# Mutations in a minibinder designed against holo-[acyl-carrier-protein] synthase

The target is bacterial holo-[acyl-carrier-protein] synthase.

Target sequence: MLTENNLFIGTDIVEIERIKHSIHNYGVKFLEKIFTPIEIKYCYDKKNCYLHFAGRFAAKESIKKAIFSSKIINQIDFRSIEIVNDSHGVPVVRVNETLKIKNSQLSISHEKKYAVAFALLTI

Starting binder sequence: GKQTLEFEAKQLGAIQSIKIVAKKRGKKYKIKVKLTVLKGGKVIATEYFDYEIDADKDDVNFKFDDSDDDDKDDFKSSLDKIVDALDKDQ

Modelled complex:
Amino acid sequence: MLTENNLFIGTDIVEIERIKHSIHNYGVKFLEKIFTPIEIKYCYDKKNCYLHFAGRFAAKESIKKAIFSSKIINQIDFRSIEIVNDSHGVPVVRVNETLKIKNSQLSISHEKKYAVAFALLTI
Amino acid sequence: GKQTLEFEAKQLGAIQSIKIVAKKRGKKYKIKVKLTVLKGGKVIATEYFDYEIDADKDDVNFKFDDSDDDDKDDFKSSLDKIVDALDKDQ
Repeated sequence: MLTENNLFIGTDIVEIERIKHSIHNYGVKFLEKIFTPIEIKYCYDKKNCYLHFAGRFAAKESIKKAIFSSKIINQIDFRSIEIVNDSHGVPVVRVNETLKIKNSQLSISHEKKYAVAFALLTI
Repeated sequence: GKQTLEFEAKQLGAIQSIKIVAKKRGKKYKIKVKLTVLKGGKVIATEYFDYEIDADKDDVNFKFDDSDDDDKDDFKSSLDKIVDALDKDQ
């Protein structure tokens, strides 16, 4: 049997101001439902932390959508997907090993009012 | 081989148009992605992403969840659900 290279994709767009408003209104309670401690520290160390929180939110949504397209699972906690930057500043996806993800590619971009992310996974 | 695929997703009253070109180069695929965000008939963002993956098989098959689900939950996004839950805790 010839096995195809299955590529699972996801994308998401989020308003940066929506993320900022949520952080202002709910503080750490909002942050801890979505972000890991590593992600929170990283974003707060940045000059425009809201831009970075928004980017990571869009990234996590993109990864979730890509995983859901595989039909392996239909529900994932946001904090089980962790976005960390390598030594070159490139965002890298870390997920639970039980998801059997072989390769993940993630891109995060910011346009004026929006954070946009695109994810491509192999499983 | 060369494959070109196009997808659409709707979110925040906008249409995200995704065009993917995958070209096999030896044992790798070069993948170019164009993401165009359209709102109110205007392009408000255009993003380009390039990826390279190992191609240990002859073909690639792209899977995109959102088109099959066509869910109006775009307004009741994950962010909306999180905020709603936090409001109940107050």

All structures and effects on binding come from comparing computed models, not from measurement.

## 1. Binder position 59

Mutating aspartate 59 to glutamate appears beneficial to predicted binding. The aspartate, in the binder's fifth strand, makes backbone hydrogen bonds with target Asn5, whereas the glutamate only grazes it. Binder Gln16 and Ile18 gain packing elsewhere, but the local contacts do not explain the improvement. This variant becomes the parent, the best design so far and the basis for further mutations.

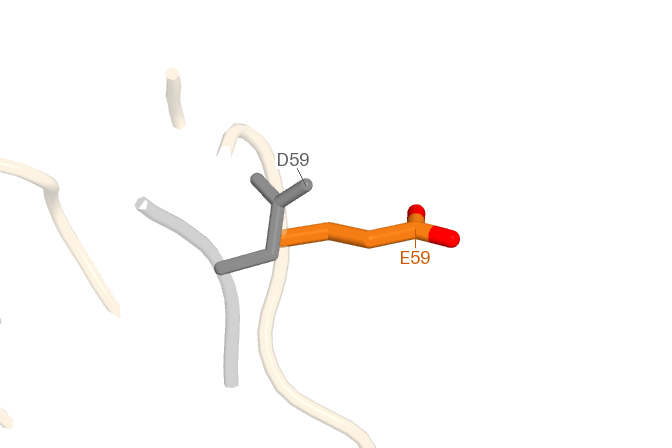
Aspartate 59 to glutamate, with the old side chain gray and the new orange; target residues, blue in the close-ups, are too distant to be drawn here. Dashes in these pictures mark polar contacts in a single prediction; a bond that most other predictions lack is treated as absent in the text.

## 2. Binder positions 25 and 35

The variant combining arginine 25 to lysine with leucine 35 to glutamine is judged worse than the parent in predicted binding. Position 25 has no steady target contact either way. Leu35, in the third strand, lightly touches target Thr11, Val116, Ala117 and Phe118, while glutamine hydrogen-bonds to Thr11. An amide may suit this largely nonpolar patch poorly, though neither mutation is tested alone. Both are dropped.

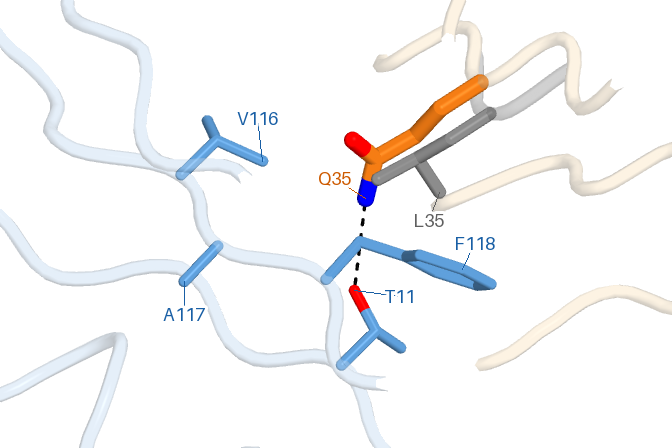
Leucine 35 to glutamine, with target Thr11, Val116, Ala117 and Phe118.

## 3. Binder position 80

The model suggests that aspartate 80 to lysine lowers affinity. Asp80, on the binder's helix, forms a salt bridge with target Arg18, while lysine finds no lasting partner. Placing a positive charge by the arginine and losing the bridge probably accounts for the decline. The aspartate stays.

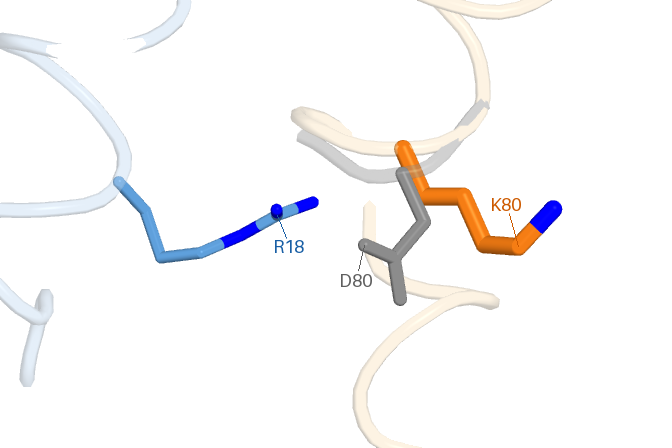
Aspartate 80 to lysine, with target Arg18.

## 4. Binder positions 78 and 80

With serine 78 to isoleucine and aspartate 80 to glutamate, the binder loses modelled affinity. Glu80 preserves the bridge to target Arg18. Ile78 lies against target Phe57, Glu61 and Phe78 but cannot make the serine's hydrogen bond to Glu61. Covering a carboxylate with hydrocarbon may be costly, although the two effects are not separated. The parent is unchanged.

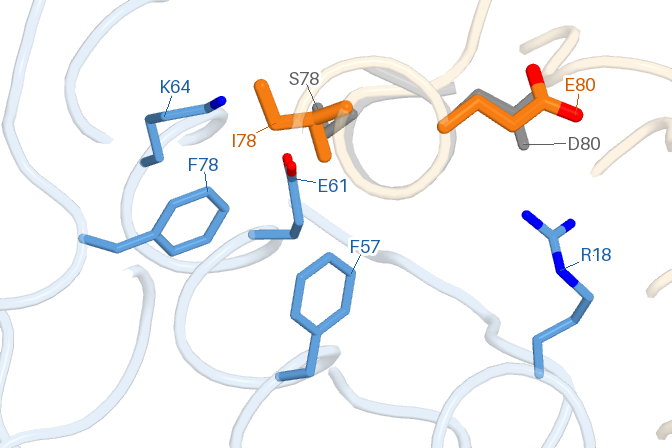
Serine 78 to isoleucine and aspartate 80 to glutamate, with target Arg18, Phe57, Glu61, Lys64 and Phe78.

## 5. Binder position 49

With phenylalanine 49 to histidine, the binder is expected to bind about as tightly as the parent. The phenylalanine, in the fourth strand, rests on target Gln105, Phe118 and Leu120; histidine instead contacts and hydrogen-bonds to Ser107. The polar bond plausibly offsets the lost packing. Phe49 is retained.

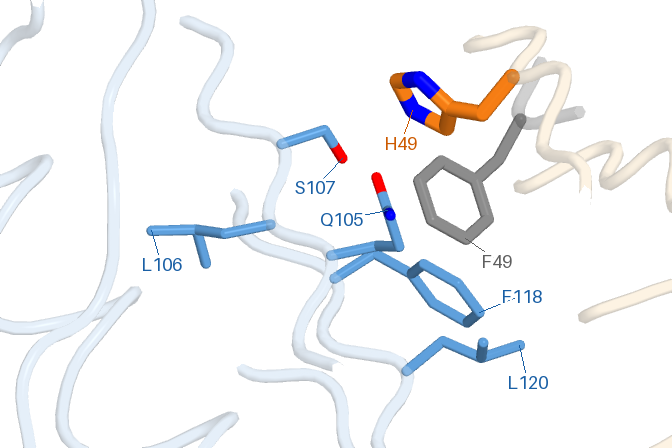
Phenylalanine 49 to histidine, with target Gln105, Leu106, Ser107, Phe118 and Leu120.

## 6. Binder position 62

Phenylalanine 62 to leucine appears detrimental to predicted binding. Leucine keeps this fifth-strand position's contact with target Leu7 and adds Ile9, but binder Gln16, Ile18 and Lys63 lose contacts. The larger aromatic ring may seat the binder's sheet better, and it is kept.

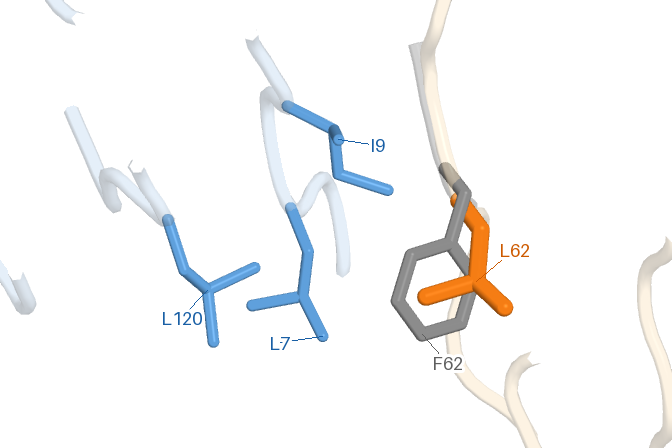
Phenylalanine 62 to leucine, with target Leu7, Ile9 and Leu120.

## 7. Binder positions 18 and 33

The variant carrying isoleucine 18 to threonine and valine 33 to isoleucine is judged far worse in computed binding. Ile18, in the second strand, covers target Thr11 and Phe118, while the smaller, polar threonine scarcely reaches Phe118. Position 33 contacts Phe118 either way. Lost hydrophobic packing is a likely cause, but crowding by Ile33 cannot be excluded. Neither is adopted.

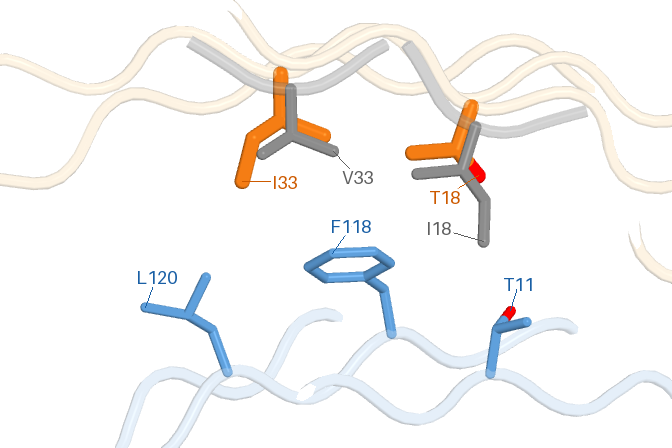
Isoleucine 18 to threonine and valine 33 to isoleucine, with target Thr11, Phe118 and Leu120.

## 8. Binder position 16

The model suggests that glutamine 16 to leucine raises affinity. The glutamine, in the second strand, hydrogen-bonds to target Thr11 and the Asp12 backbone and touches Ile13. Leucine gives up those bonds and lies against all three residues. Nonpolar coverage may be worth more here than hydrogen bonds that must compete with water. Leu16 enters the parent.

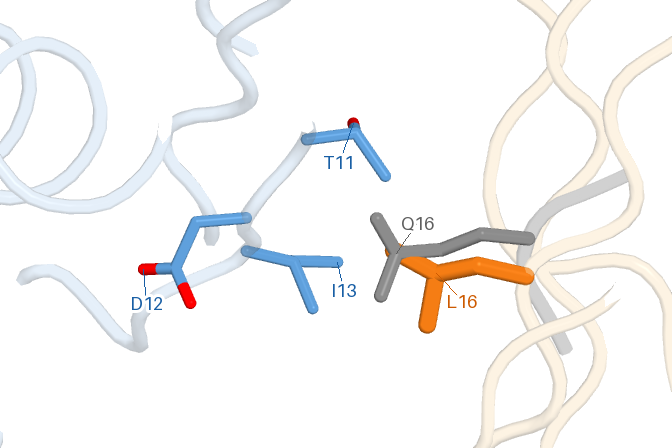
Glutamine 16 to leucine, with target Thr11, Asp12 and Ile13.

## 9. Binder position 53

Upon mutation of isoleucine 53 to valine, the binder roughly retains its modelled affinity. Both side chains reach target Leu7 from the fourth strand, so the extra carbon seems dispensable. The parent keeps Ile53.

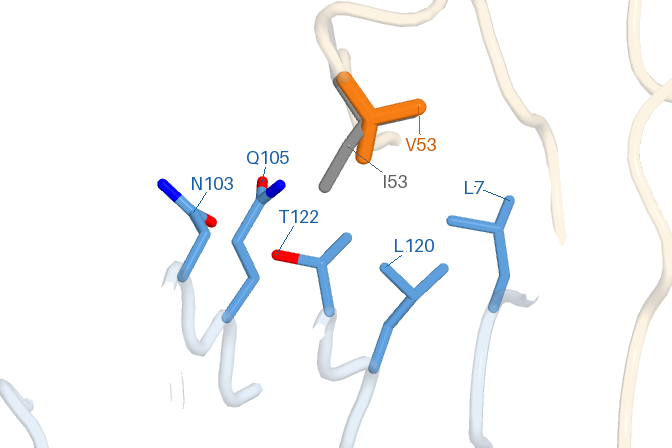
Isoleucine 53 to valine, with target Leu7, Asn103, Gln105, Leu120 and Thr122.

## 10. Binder positions 37 and 77

With valine 37 to threonine and serine 77 to asparagine, the binder is expected to bind more loosely. Threonine, in the third strand, keeps the contact with target Ile13 but swaps a methyl for a hydroxyl. Loop residue 77 loses a marginal contact with target Arg18. These small changes do not clearly explain the result, and both mutations are discarded.

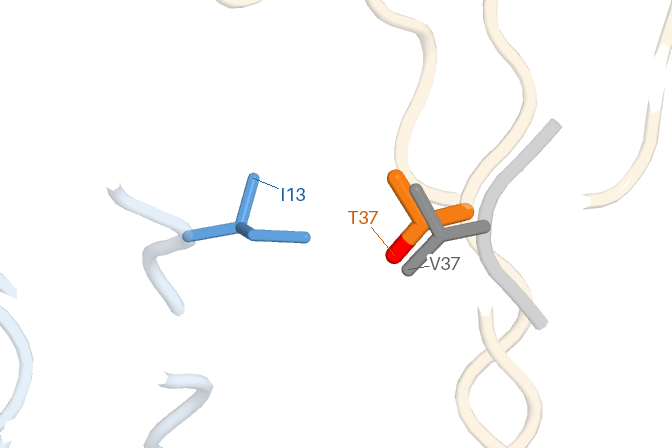
Valine 37 to threonine, with target Ile13.

## 11. Binder positions 62 and 79

Phenylalanine 62 to arginine together with leucine 79 to arginine appears highly detrimental to predicted binding. In the parent, Phe62 meets target Leu7, and helical Leu79 nestles among target Arg18, Ile19, Phe30 and Phe57. The variant cannot be reliably placed on the target, so its contacts are unknown. Charges at two largely hydrophobic sites are probably disruptive, though their shares are unresolved. The parent stands.

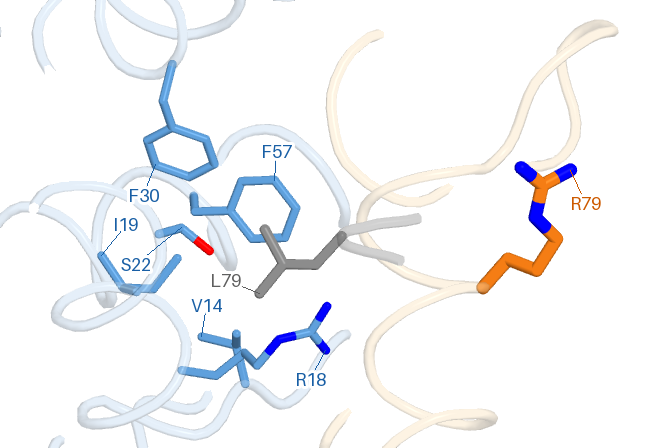
Leucine 79 to arginine, with the variant overlaid on the parent's pose near target Val14, Arg18, Ile19, Ser22, Phe30 and Phe57.

## 12. Binder position 60

The valine 60 to isoleucine variant is judged about equivalent to the parent in computed binding. Isoleucine keeps the fifth strand's packing against target Leu7 and also reaches Asn5, a polar neighbour that may offer little to an extra methyl. Val60 remains.

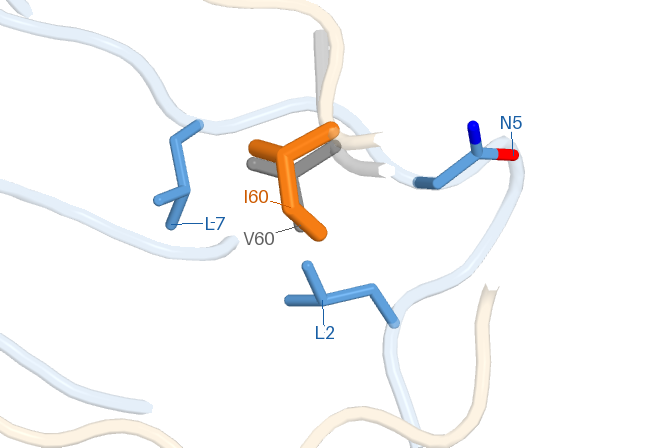
Valine 60 to isoleucine, with target Leu2, Asn5 and Leu7.

## 13. Binder positions 45 and 64

The model suggests that alanine 45 to leucine with phenylalanine 64 to tyrosine increases affinity. Ala45, in the fourth strand, touches only target Glu111, while leucine extends to Val116. Loop residue 64 contacts target Ile9 with either ring. Binder Ile20 gains packing on target Ile9 and Phe118, and binder Glu47 no longer sits near the like-charged Glu111. Fuller packing and reduced repulsion may both help, but neither mutation can be credited alone. Both enter the parent.

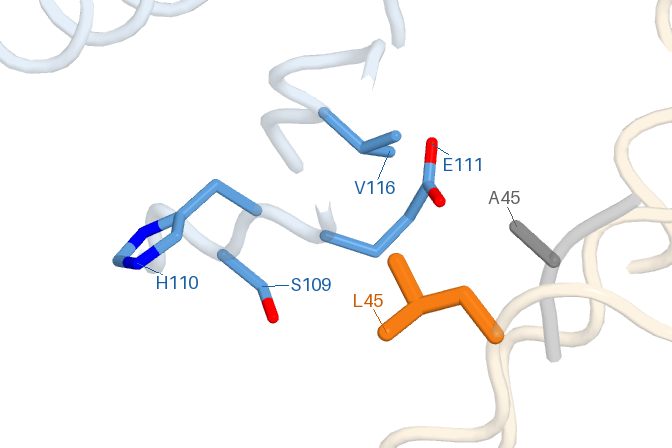
Alanine 45 to leucine, with target Ser109, His110, Glu111 and Val116.

## 14. Binder positions 39 and 61

With lysine 39 to aspartate and asparagine 61 to valine, modelled affinity falls. Asp39, in the third strand, still touches target Tyr114 and adds a salt bridge to Lys113. Val61 preserves backbone pairing with target Asn5 and Leu7 but loses the hydrogen bond to Asn6. Binder Leu12 and Leu35 also lose packing, and together these losses may outweigh the new bridge. The pair is not kept.

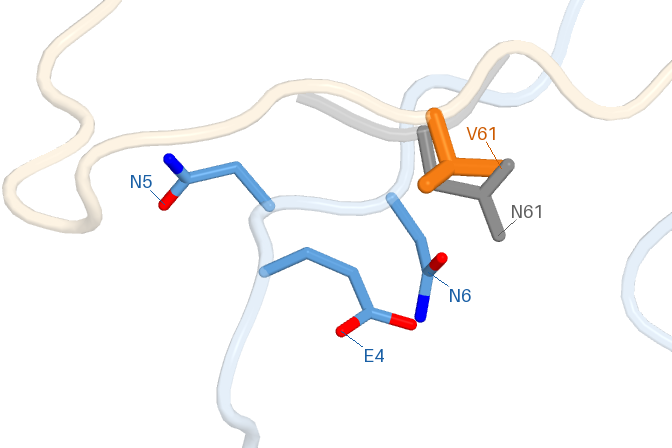
Asparagine 61 to valine, with target Glu4, Asn5 and Asn6.

## 15. Binder positions 11 and 90

With glutamine 11 to glutamate and glutamine 90 to leucine, the binder is expected to bind much more loosely. Gln11, in the first strand, hydrogen-bonds to the backbone of target Thr11 and Ile13; glutamate instead pairs with target Arg18. Terminal Leu90 firms up a faint contact with target Tyr26, while binder Leu12, Ile20 and Leu35 lose packing. Losing the amide, which can donate hydrogen bonds, may unseat the sheet, though that mutation is not isolated. Both glutamines stay.

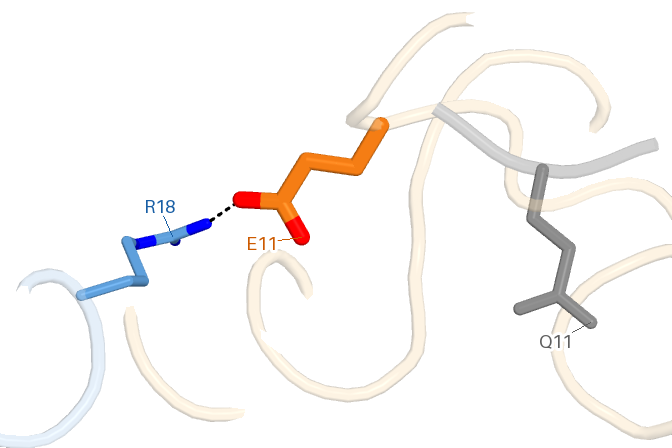
Glutamine 11 to glutamate, with the parent overlaid on the variant's pose near target Arg18.

## 16. Binder position 83

Valine 83 to leucine appears inconsequential for predicted binding. Valine, on the helix, contacts target Tyr26, and leucine adds Phe30. Binder Leu79, Ile82 and Leu86 already cover that ring, perhaps leaving little to gain. The parent is unchanged.

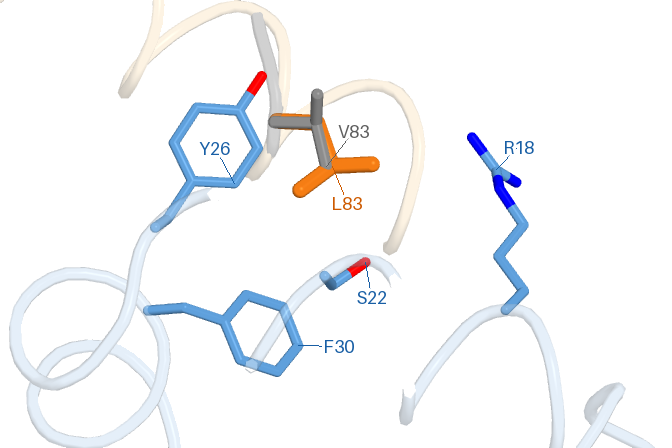
Valine 83 to leucine, with target Arg18, Ser22, Tyr26 and Phe30.

## What the predictions favor

The best design is variant 13, carrying Glu59, Leu16, Leu45 and Tyr64. Its predicted binding is far better than the starting binder's, and its interface is modelled with confidence.

Final binder sequence: GKQTLEFEAKQLGAILSIKIVAKKRGKKYKIKVKLTVLKGGKVILTEYFDYEIDADKDEVNFKYDDSDDDDKDDFKSSLDKIVDALDKDQ

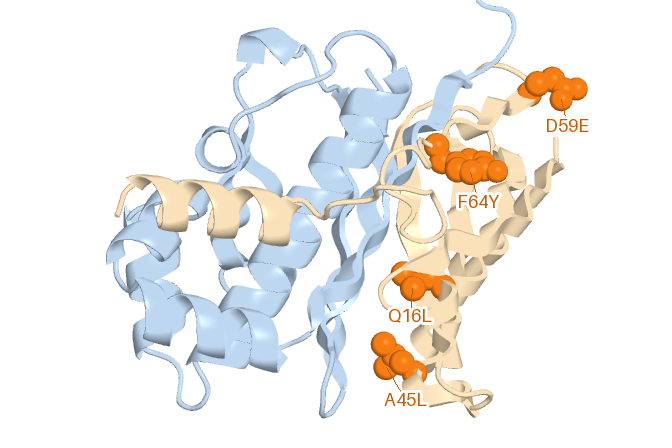
The final complex, with the target pale blue, the binder pale orange and the mutated side chains as orange spheres.

The predictions favor a binder that pairs its backbone, at positions 59, 61 and 63, with target Asn5, Leu7 and Ile9, and covers the target's sheet with hydrophobic side chains. Binder Leu16, Ile18, Ile20, Leu35, Leu45 and Phe62 span target Leu7, Ile9, Thr11, Ile13, Val116 and Phe118. On the binder's helix, nonpolar Leu79, Ile82 and Leu86 surround target Phe30.

The favored polar residues have specific target partners: an amide at 11 for the Thr11 and Ile13 backbone, asparagine at 61 for Asn6, a small hydroxyl at 78 for Glu61, and an acid at 80 for Arg18. Binder positions 49, 53, 60 and 83 tolerate the replacements tried, without predicted gain.

The models argue against a positive charge at binder position 80 and a smaller side chain at 62. Paired mutations also caution against polar or charged residues in the hydrophobic patches, and against giving up established hydrogen bonds and packing for a new salt bridge.